The target is a putative toxin-antitoxin system toxin component of the PIN family, from Nevskia.

Target sequence: MSALYVIDTNVVVSALLTANPDSPPVVILQRMLGGELRYLLSTDLLAEYRSVLLRPRLMRKHGLDETELDELLTEIAANGTHREPQSSPPSPDPNDAHLLALLDCEPRAVLVSGDELTLYAVTPRSRSMTPRELVEHLGANG

Starting nanobody, numbered sequentially along the chain: DVQLQESGGGLVQAGGSLRLSCAASGSDQYFSSIGWWRQAPGKEREFVARILFGISTTLADSVKGRFTISIDSAENTLALQMNRLKPEDTAVYYCFAKGGGEYWGQGTQVTVSS

Backbone model:
């Protein structure tokens, strides 16, 4: 049974900012772009990816222009599984509400995040993992 | 310091093919964007093709279906396969990379005769 993932924005950000091509966020991003990972998207999550990556400080760091970012996000959107949750469970942090909503509407989904606070605040550890854990899982099954 | 070197340019008849290569030296730099631009005499440089993160490819509309961009893992080089060449493809072709900076190659001449 193939798992469904929710890729937190910080994983995509980390992939664009790192100099290490072997880092787990880069591997995950490459799997998303290649259509080799099953992940969920909502309008809110995709909008967050774009909003965060267009912040001026981040644009100066990753070096991609808006056209390149939109090409990247179009590919991510094309390879993802779209869901629009109708409601969101209560969340201590309103900024995480869209992640919790996705996880709630797809009970088999697993959150992937490099932010330990998000991992503990949004979902139990049985439904979350780090980017390194995901890459190790993919290598064992691949 | 990163240096990019193109090869594979030359003279070819219309309808023919060429394969350009670009090798990077001087660093094990990770490049988030690598690709090709070209400049015809008296014109501005124009985008030809790029690969983002080694996976996501984009080609200019004028070359779609004729050109293919790829990374040759055995040679660790960027390649541009150019098929069904037209005289309008005549230009100096430049390798371009982003990652910790912006880097340009010296260029290789492609001339397509009718």
């Amino acid at each position: 049974m193939s798992a469904l993932y929710v890729i937190d924005t910080n994983v995509v950000v980390s992939a664009l900012l790192t100099a290490n091509p072997d880092s787990p966020p880069v591997v995950i991003l490459q799997r998303m772009l290649g259509g080799e990972l099953r992940y969920l998207l909502s309008t809110d999550l995709l909008a967050e990816y774009r909003s965060v990556l267009l912040r001026p400080r981040l644009m100066r760091k990753h070096g991609l222009d808006e056209t390149e970012l939109d090409e990247l996000l179009t590919e991510i959107a094309a390879n993802g599984t779209h869901r629009e949750p109708q409601s969101s469970p209560p969340s201590p942090d309103p900024n995480d509400a869209h992640l919790l909503a996705l996880l709630d509407c797809e009970p088999r989904a697993v959150l992937v995040s490099g932010d330990e606070l998000t991992l503990y605040a949004v979902t139990p550890r049985s439904r979350s993992m780090t980017p390194r854990e995901l890459v190790e899982h993919l290598g064992a099954n691949g | 310091d990163v240096q990019l070197q193109e090869s594979g340019g030359g003279l070819v008849q219309a309808g023919g093919s060429l394969r350009l290569s670009c090798a990077a030296s001087g660093s094990d730099q990770y490049f988030s964007s690598i690709g090709w631009w070209r400049q015809a005499p008296g014109k501005e440089r124009e985008f030809v093709a790029r690969i983002l993160f080694g996976i996501s490819t984009t080609l200019a509309d004028s070359v779609k279906g004729r050109f293919t961009i790829s990374i040759d893992s055995a040679e660790n080089t960027l390649a541009l396969q150019m098929n069904r060449l037209k005289p309008e493809d005549t230009a100096v072709y430049y390798c371009f990379a982003k990652g910790g900076g912006e880097y340009w190659g010296q260029g290789t001449q492609v001339t397509v005769s009718s």

All structures and binding effects described here are inferred by computation rather than measured.

With the starting nanobody as the working design, S56E sharply lowers predicted affinity for the target. The binder's Ser56, in CDR2, only grazes the target's Glu75, and the mutant has no reliable bound model. Repulsion between neighbouring carboxylates is a plausible cause.

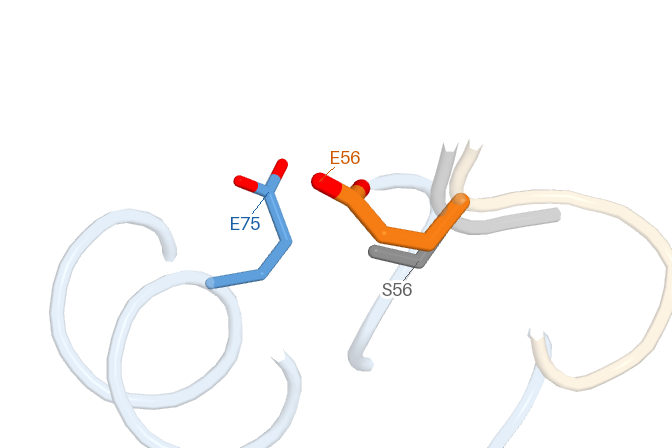
S56E near the target's Glu75, with the old side chain gray, the new one orange and target residues blue. Dashes in these pictures mark polar contacts in a single prediction; a bond that most other predictions lack is treated as absent in the text.

The predicted affinity of R50N/F53Y/I55L/T58D is greatly diminished versus the working design. In the unchanged CDR2, Arg50 forms salt bridges with the target's Glu68 and Glu71, Thr58 hydrogen-bonds to Glu71, and Phe53 and Ile55 share a hydrophobic patch around its Leu33. The mutant cannot be placed with confidence. Removing a positive charge while adding a negative one probably suits these glutamates poorly, although no substitution is isolated.

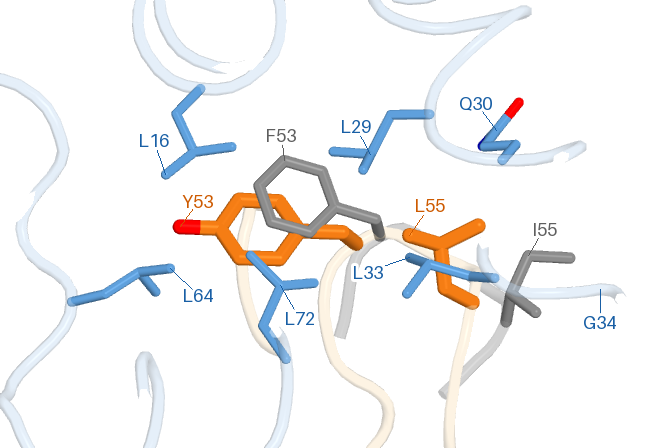
F53Y/I55L overlaid on the earlier pose, with the target's Leu16, Leu29, Gln30, Leu33 and Leu72.

Grafting Y30L/S32E/R50S/F53A onto the working design greatly loosens its modelled grip. In the binder's CDR1, Tyr30 rests on the target's Pro21 and Val26, while Ser32 brushes His62 and Leu64. Its Phe53 lies against the target's Leu16, Leu29, Leu33 and Leu72. No dependable pose emerges, perhaps because alanine leaves that surface uncovered just as the Arg50 salt bridges are removed.

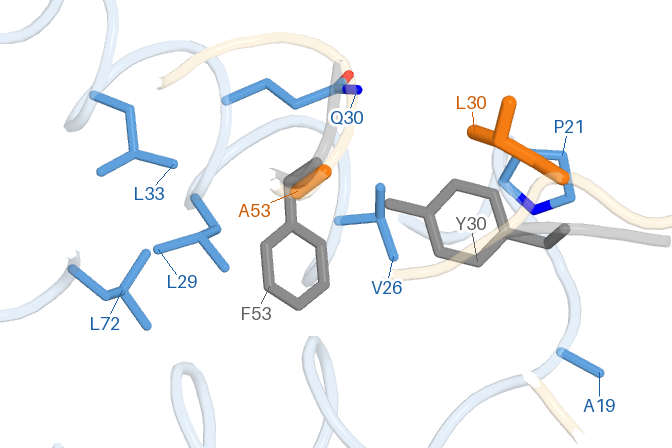
Y30L/F53A overlaid on the earlier pose, with the target's Pro21, Val26, Leu29, Leu33 and Leu72.

Y30R/S33D/R50Y/I55Y is predicted to reduce binding severely. The binder's Ser33, in CDR1, and Arg50 both engage the target's Glu68, and the mutant replaces them with an acid and an uncharged ring. It also puts a bulky tyrosine where Ile55 meets the target's Gln30 and Leu33. With no trustworthy pose, charge and crowding cannot be told apart.

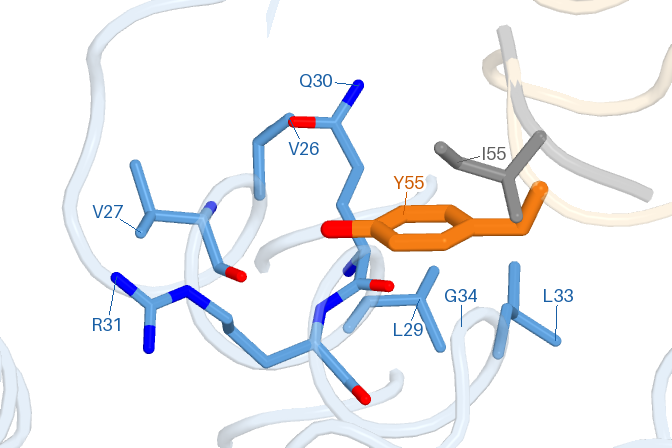
I55Y overlaid on the earlier pose, with the target's Val26, Leu29, Gln30 and Leu33.

For the binder carrying Y30F/S33T/S56G/K98F, computed association is strongly disfavored relative to the working design. Its original Lys98, in CDR3, forms a salt bridge with the target's Glu68 and a hydrogen bond to the Gly63 backbone. A phenylalanine side chain can make neither, which may contribute, but the mutant's placement is uncertain and the other substitutions could also matter.

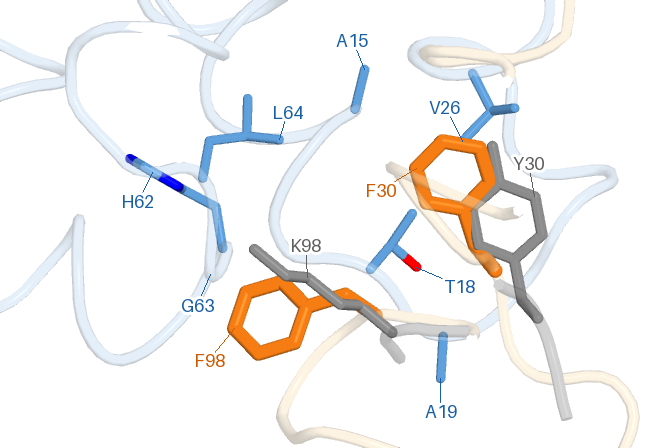
Y30F/K98F with the target's Ala19, Val26, His62, Gly63 and Leu64.

Measured against the working design in the model, R50Y/L52Y/F53S/T58Q lowers affinity steeply. The binder's Leu52 sits against the target's Glu68 and Leu72, between the acidic and hydrophobic patches. Enlarging it, shrinking Phe53 and removing the Arg50 charge may disturb both patches, though no convincing complex is available to show this.

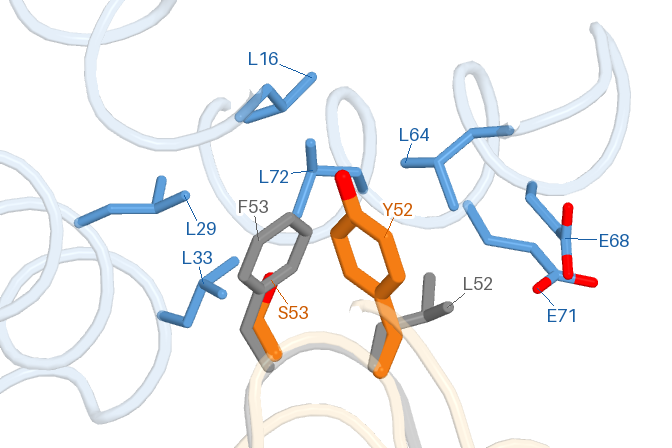
L52Y/F53S overlaid on the earlier pose, with the target's Leu16, Leu33, Glu68 and Leu72.

Under F53W/T58I, predicted affinity falls far below that of the working design, and the binding mode is unresolved. Isoleucine lacks the hydroxyl with which the binder's Thr58 can bond to the target's Glu71, and tryptophan may fit poorly among the leucines surrounding Phe53. Either could be responsible.

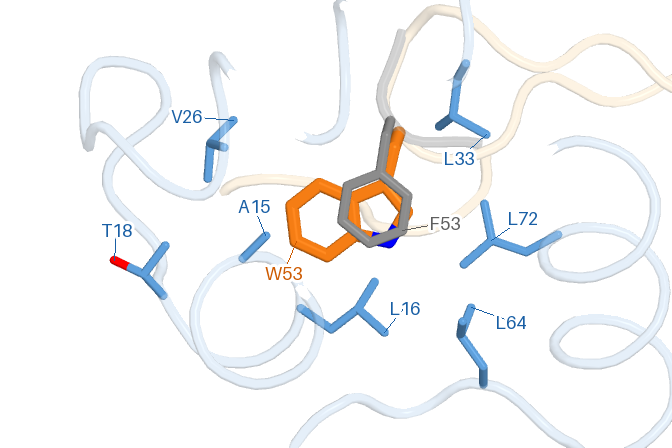
F53W with the target's Leu16, Val26, Leu33, Leu64 and Leu72.

Introducing S33D alone markedly weakens the predicted grip. The binder's Ser33 hydrogen-bonds to the target's Glu68, so aspartate would replace a donor with a like charge. No credible pose is obtained, but repulsion is a likely explanation, as at position 56.

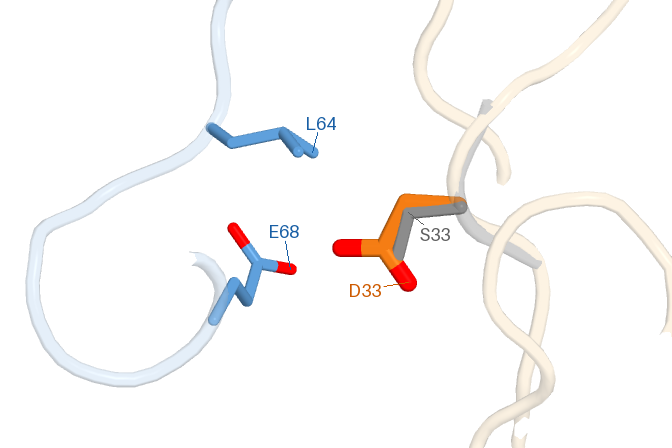
S33D overlaid on the earlier pose, with the target's Leu64 and Glu68.

F53R is predicted to boost binding, and the mutant becomes the working design. Phe53 covers the target's leucine patch and bonds to Gln30 through its backbone. Arg53 instead hydrogen-bonds to the backbone of the target's Leu16 and Thr18 and lies along Leu16 and Leu64. Arginine probably suits this site because it combines a long aliphatic stem with a tip that donates hydrogen bonds.

The pose shifts as well. The binder's Ser32 now bonds to the target's Gly63 backbone, and Leu52 reaches Leu64. In exchange, Tyr30 leaves the target's Pro21, Ile55 leaves Leu33, and Thr58 loses its bond to Glu71.

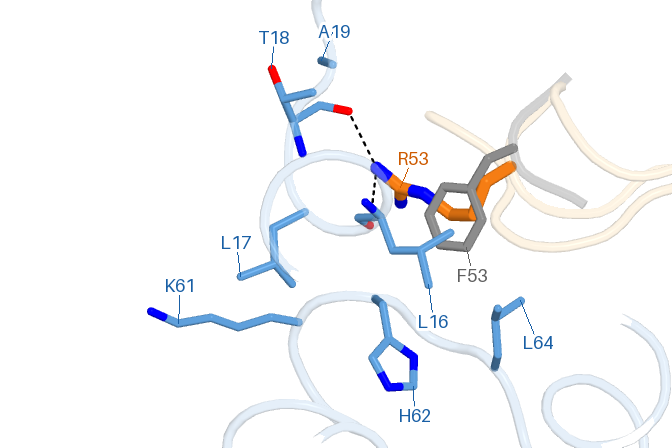
F53R, with the old binder overlaid on the new pose, near the target's Leu16, Thr18, His62 and Leu64.

With S33N/R53K/I55A/T58P, modelled association is heavily disfavored relative to the working design, and no pose is well supported. Lysine keeps the charge of the binder's Arg53 but lacks its broad guanidinium group. Alanine would cover less of the target's Val26, Leu29 and Gln30 than Ile55 does, and proline may distort the backbone. Their separate effects are unknown.

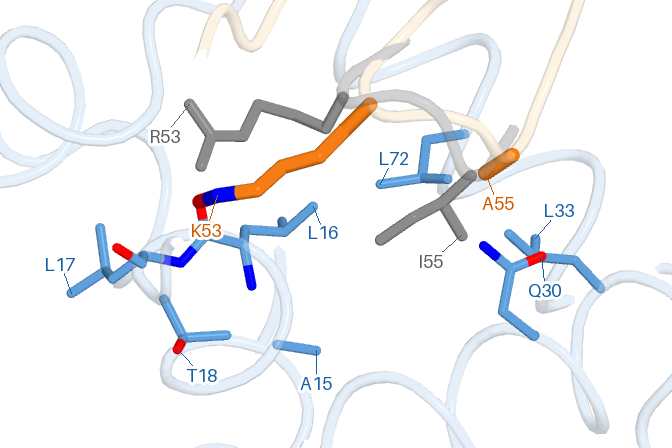
R53K/I55A with the target's Leu16, Thr18, Gln30 and Leu33.

Relative to the working design, S32Y/R53L/I55P/K98Y lowers computed affinity by a wide margin. The binder's Ser32 fits against the target's Gly63, where tyrosine may be too large, and Lys98 now pairs with Asp65 and Glu68. The mutant gives up that charge and the hydrogen-bonding tip of Arg53, and it finds no reliable placement.

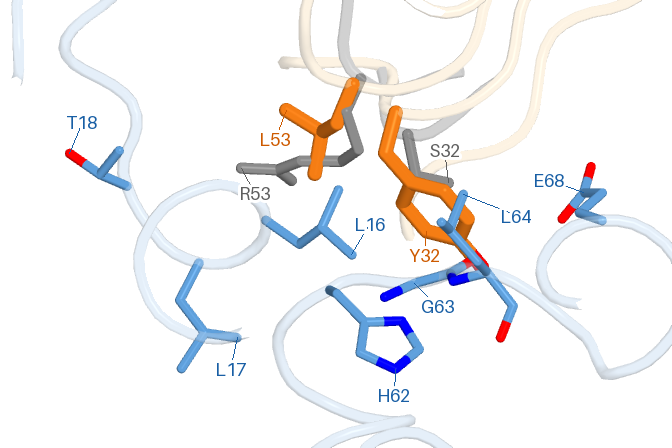
S32Y/R53L overlaid on the earlier pose, with the target's Leu16, Thr18, Gly63 and Leu64.

Predicted affinity for S33N/R53Q is much diminished, with no secure bound model. Glutamine is shorter than the binder's Arg53 and may not reach the backbone of the target's Leu16 and Thr18. Asparagine could equally disturb the bond between Ser33 and the target's Glu68.

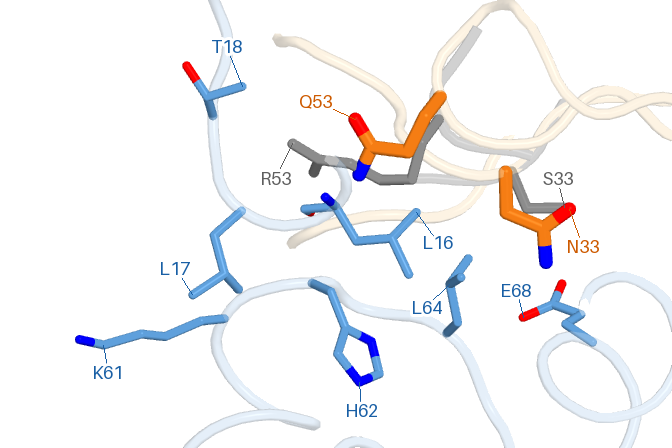
S33N/R53Q overlaid on the earlier pose, with the target's Leu16, Thr18 and Glu68.

Grafting F31P/G54L/I55V/S56L onto the working design greatly improves its predicted grip, and all four substitutions are carried forward. Whereas the binder's Gly54 makes no persistent contact, Leu54 covers the target's Ala19, Pro21 and Val26 and bonds to Gln30 through its backbone. Val55 keeps Leu29 and Gln30 while exchanging Val26 for Leu33. Leu56 settles against the target's Leu33, Leu72 and Glu75, where serine offers only glancing contact.

Position 31 has no lasting contact before or after, and the binder's Ser73 gains one with the target's Pro21. The added hydrophobic burial probably outweighs the loss of the Ser33 hydrogen bond and Arg50 salt bridge to Glu68, although the gain belongs to the set as a whole.

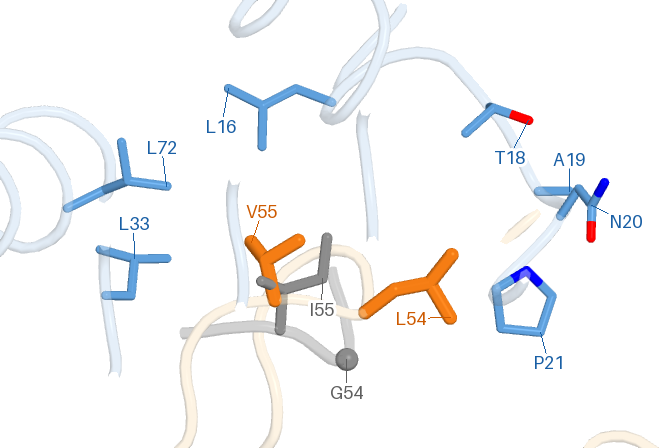
G54L/I55V with the target's Ala19, Pro21, Leu33 and Leu72.

R50Y/L54Q/V55W/K98R is expected to reduce binding drastically. It removes the binder's Arg50 salt bridge to the target's Glu71, makes Leu54 polar against a nonpolar surface, and greatly enlarges Val55. Arginine at 98 at least retains the charge facing the target's Asp65 and Glu68. The pose is too uncertain to assign blame.

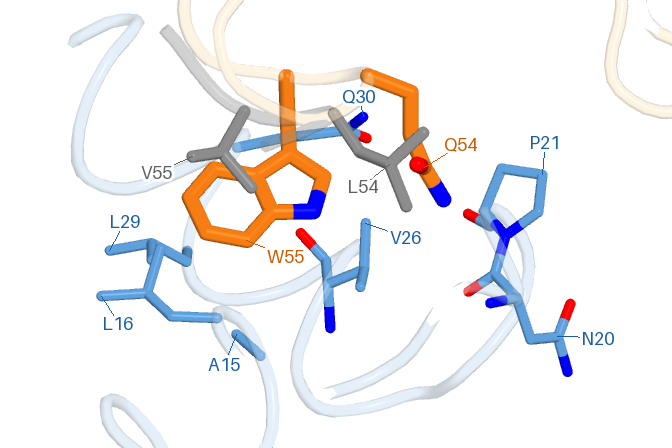
L54Q/V55W overlaid on the earlier pose, with the target's Pro21, Val26, Leu29 and Gln30.

For the binder carrying V55F, predicted association is strongly disfavored relative to the working design. The ring keeps valine's contacts with the target's Leu29, Gln30 and Leu33 and adds Leu16 and Val26, while Arg50 regains its salt bridge to Glu68. However, the binder's Ser32 loses its bond to Gly63, Leu54 its bond to Gln30, and Leu56 its contact with Leu33. The larger side chain appears to gain contacts by unseating its neighbours.

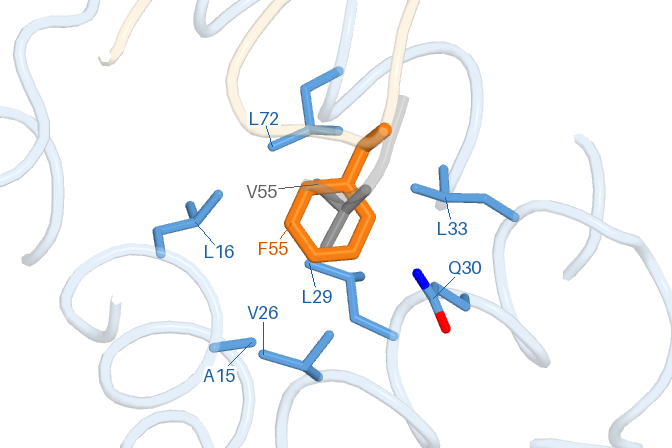
V55F with the target's Leu16, Val26, Leu29, Gln30 and Leu33.

With the working design as the baseline, L56V sharply lowers predicted affinity. The binder's Leu56 spans the target's Leu33, Leu72 and Glu75, whereas valine retains only Leu72. Hydrophobicity alone thus seems insufficient, and leucine's extra reach probably matters.

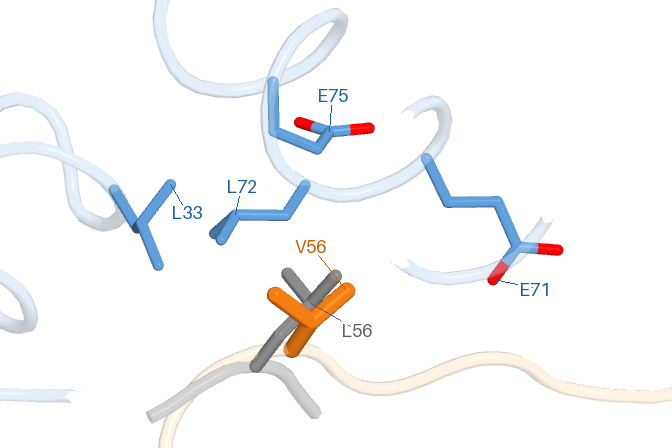
L56V with the target's Leu33, Glu71, Leu72 and Glu75.

For S33A/G99L, predicted affinity is improved over the working design, and both substitutions are kept. Neither the binder's position 33 in CDR1 nor position 99 in CDR3 touches the target consistently, before or after. Ser33 has already lost its bond to Glu68, so its hydroxyl may be dispensable, but the contacts do not explain the gain.

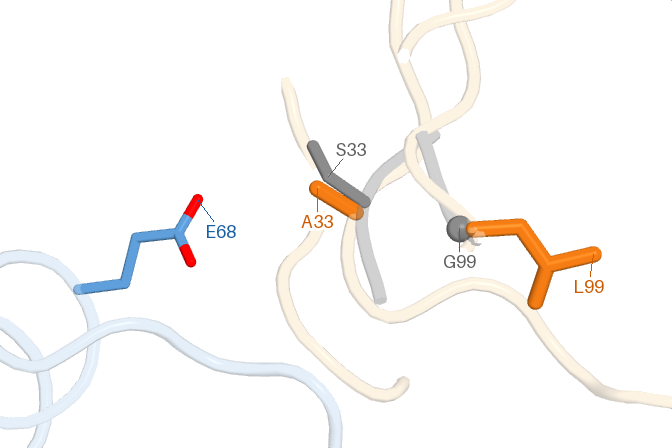
S33A/G99L with the target's Glu68.

Adding R53W/K98Y to the working design greatly loosens its computed grip, leaving no dependable pose. The binder's Arg53 bonds to the target's Leu16 backbone and lies against Leu16, His62 and Leu64, while Lys98 pairs with Asp65 and Glu68. Aromatic replacements remove both positive charges and probably cannot reproduce these interactions, though their effects are not separated.

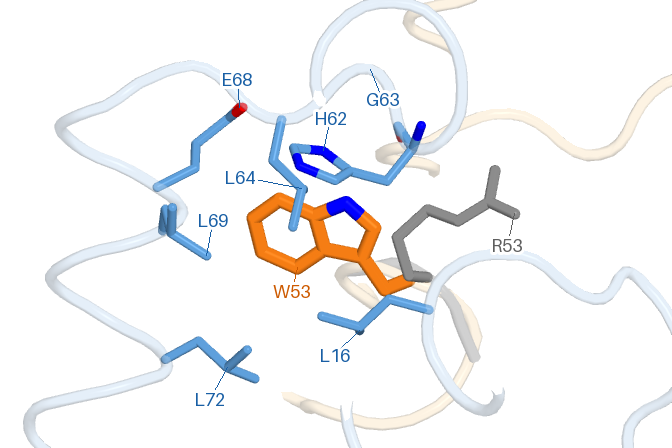
R53W overlaid on the earlier pose, with the target's Leu16, His62, Leu64 and Glu68.

The best design overall carries F31P/S33A/F53R/G54L/I55V/S56L/G99L. It is predicted to bind far better than the starting nanobody, with a confidently modelled interface.

Final sequence: DVQLQESGGGLVQAGGSLRLSCAASGSDQYPSAIGWWRQAPGKEREFVARILRLVLTTLADSVKGRFTISIDSAENTLALQMNRLKPEDTAVYYCFAKLGGEYWGQGTQVTVSS

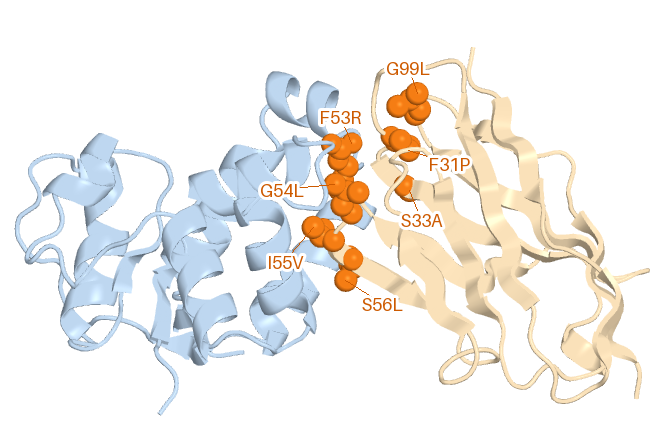
The final complex, with the target pale blue, the binder pale orange and side chains that differ from the start as orange spheres.

Against this target, the predictions favor a binder whose CDR2 carries most of the interface, with closely fitted aliphatic side chains. Leu54 covers the target's Ala19, Pro21 and Val26, a compact Val55 meets Leu29, Gln30 and Leu33, and Leu56 reaches across Leu33, Glu71 and Leu72. The binder's Leu52 adds contact with Leu64 and Glu68, and its Tyr30 with Ala19.

Around this core, the predictions favor arginine at 53, bonding to the target's Leu16 backbone, and a small donor at 32, bonding to the Gly63 backbone. They also favor positive charges facing the acidic patch, with the binder's Arg50 at Glu71 and Lys98 at Asp65 and Glu68, although these positions and position 32 are only varied in combination. The clearest features to avoid are acids at binder positions 33 and 56, an aromatic ring at 55, and shortening Leu56 to valine.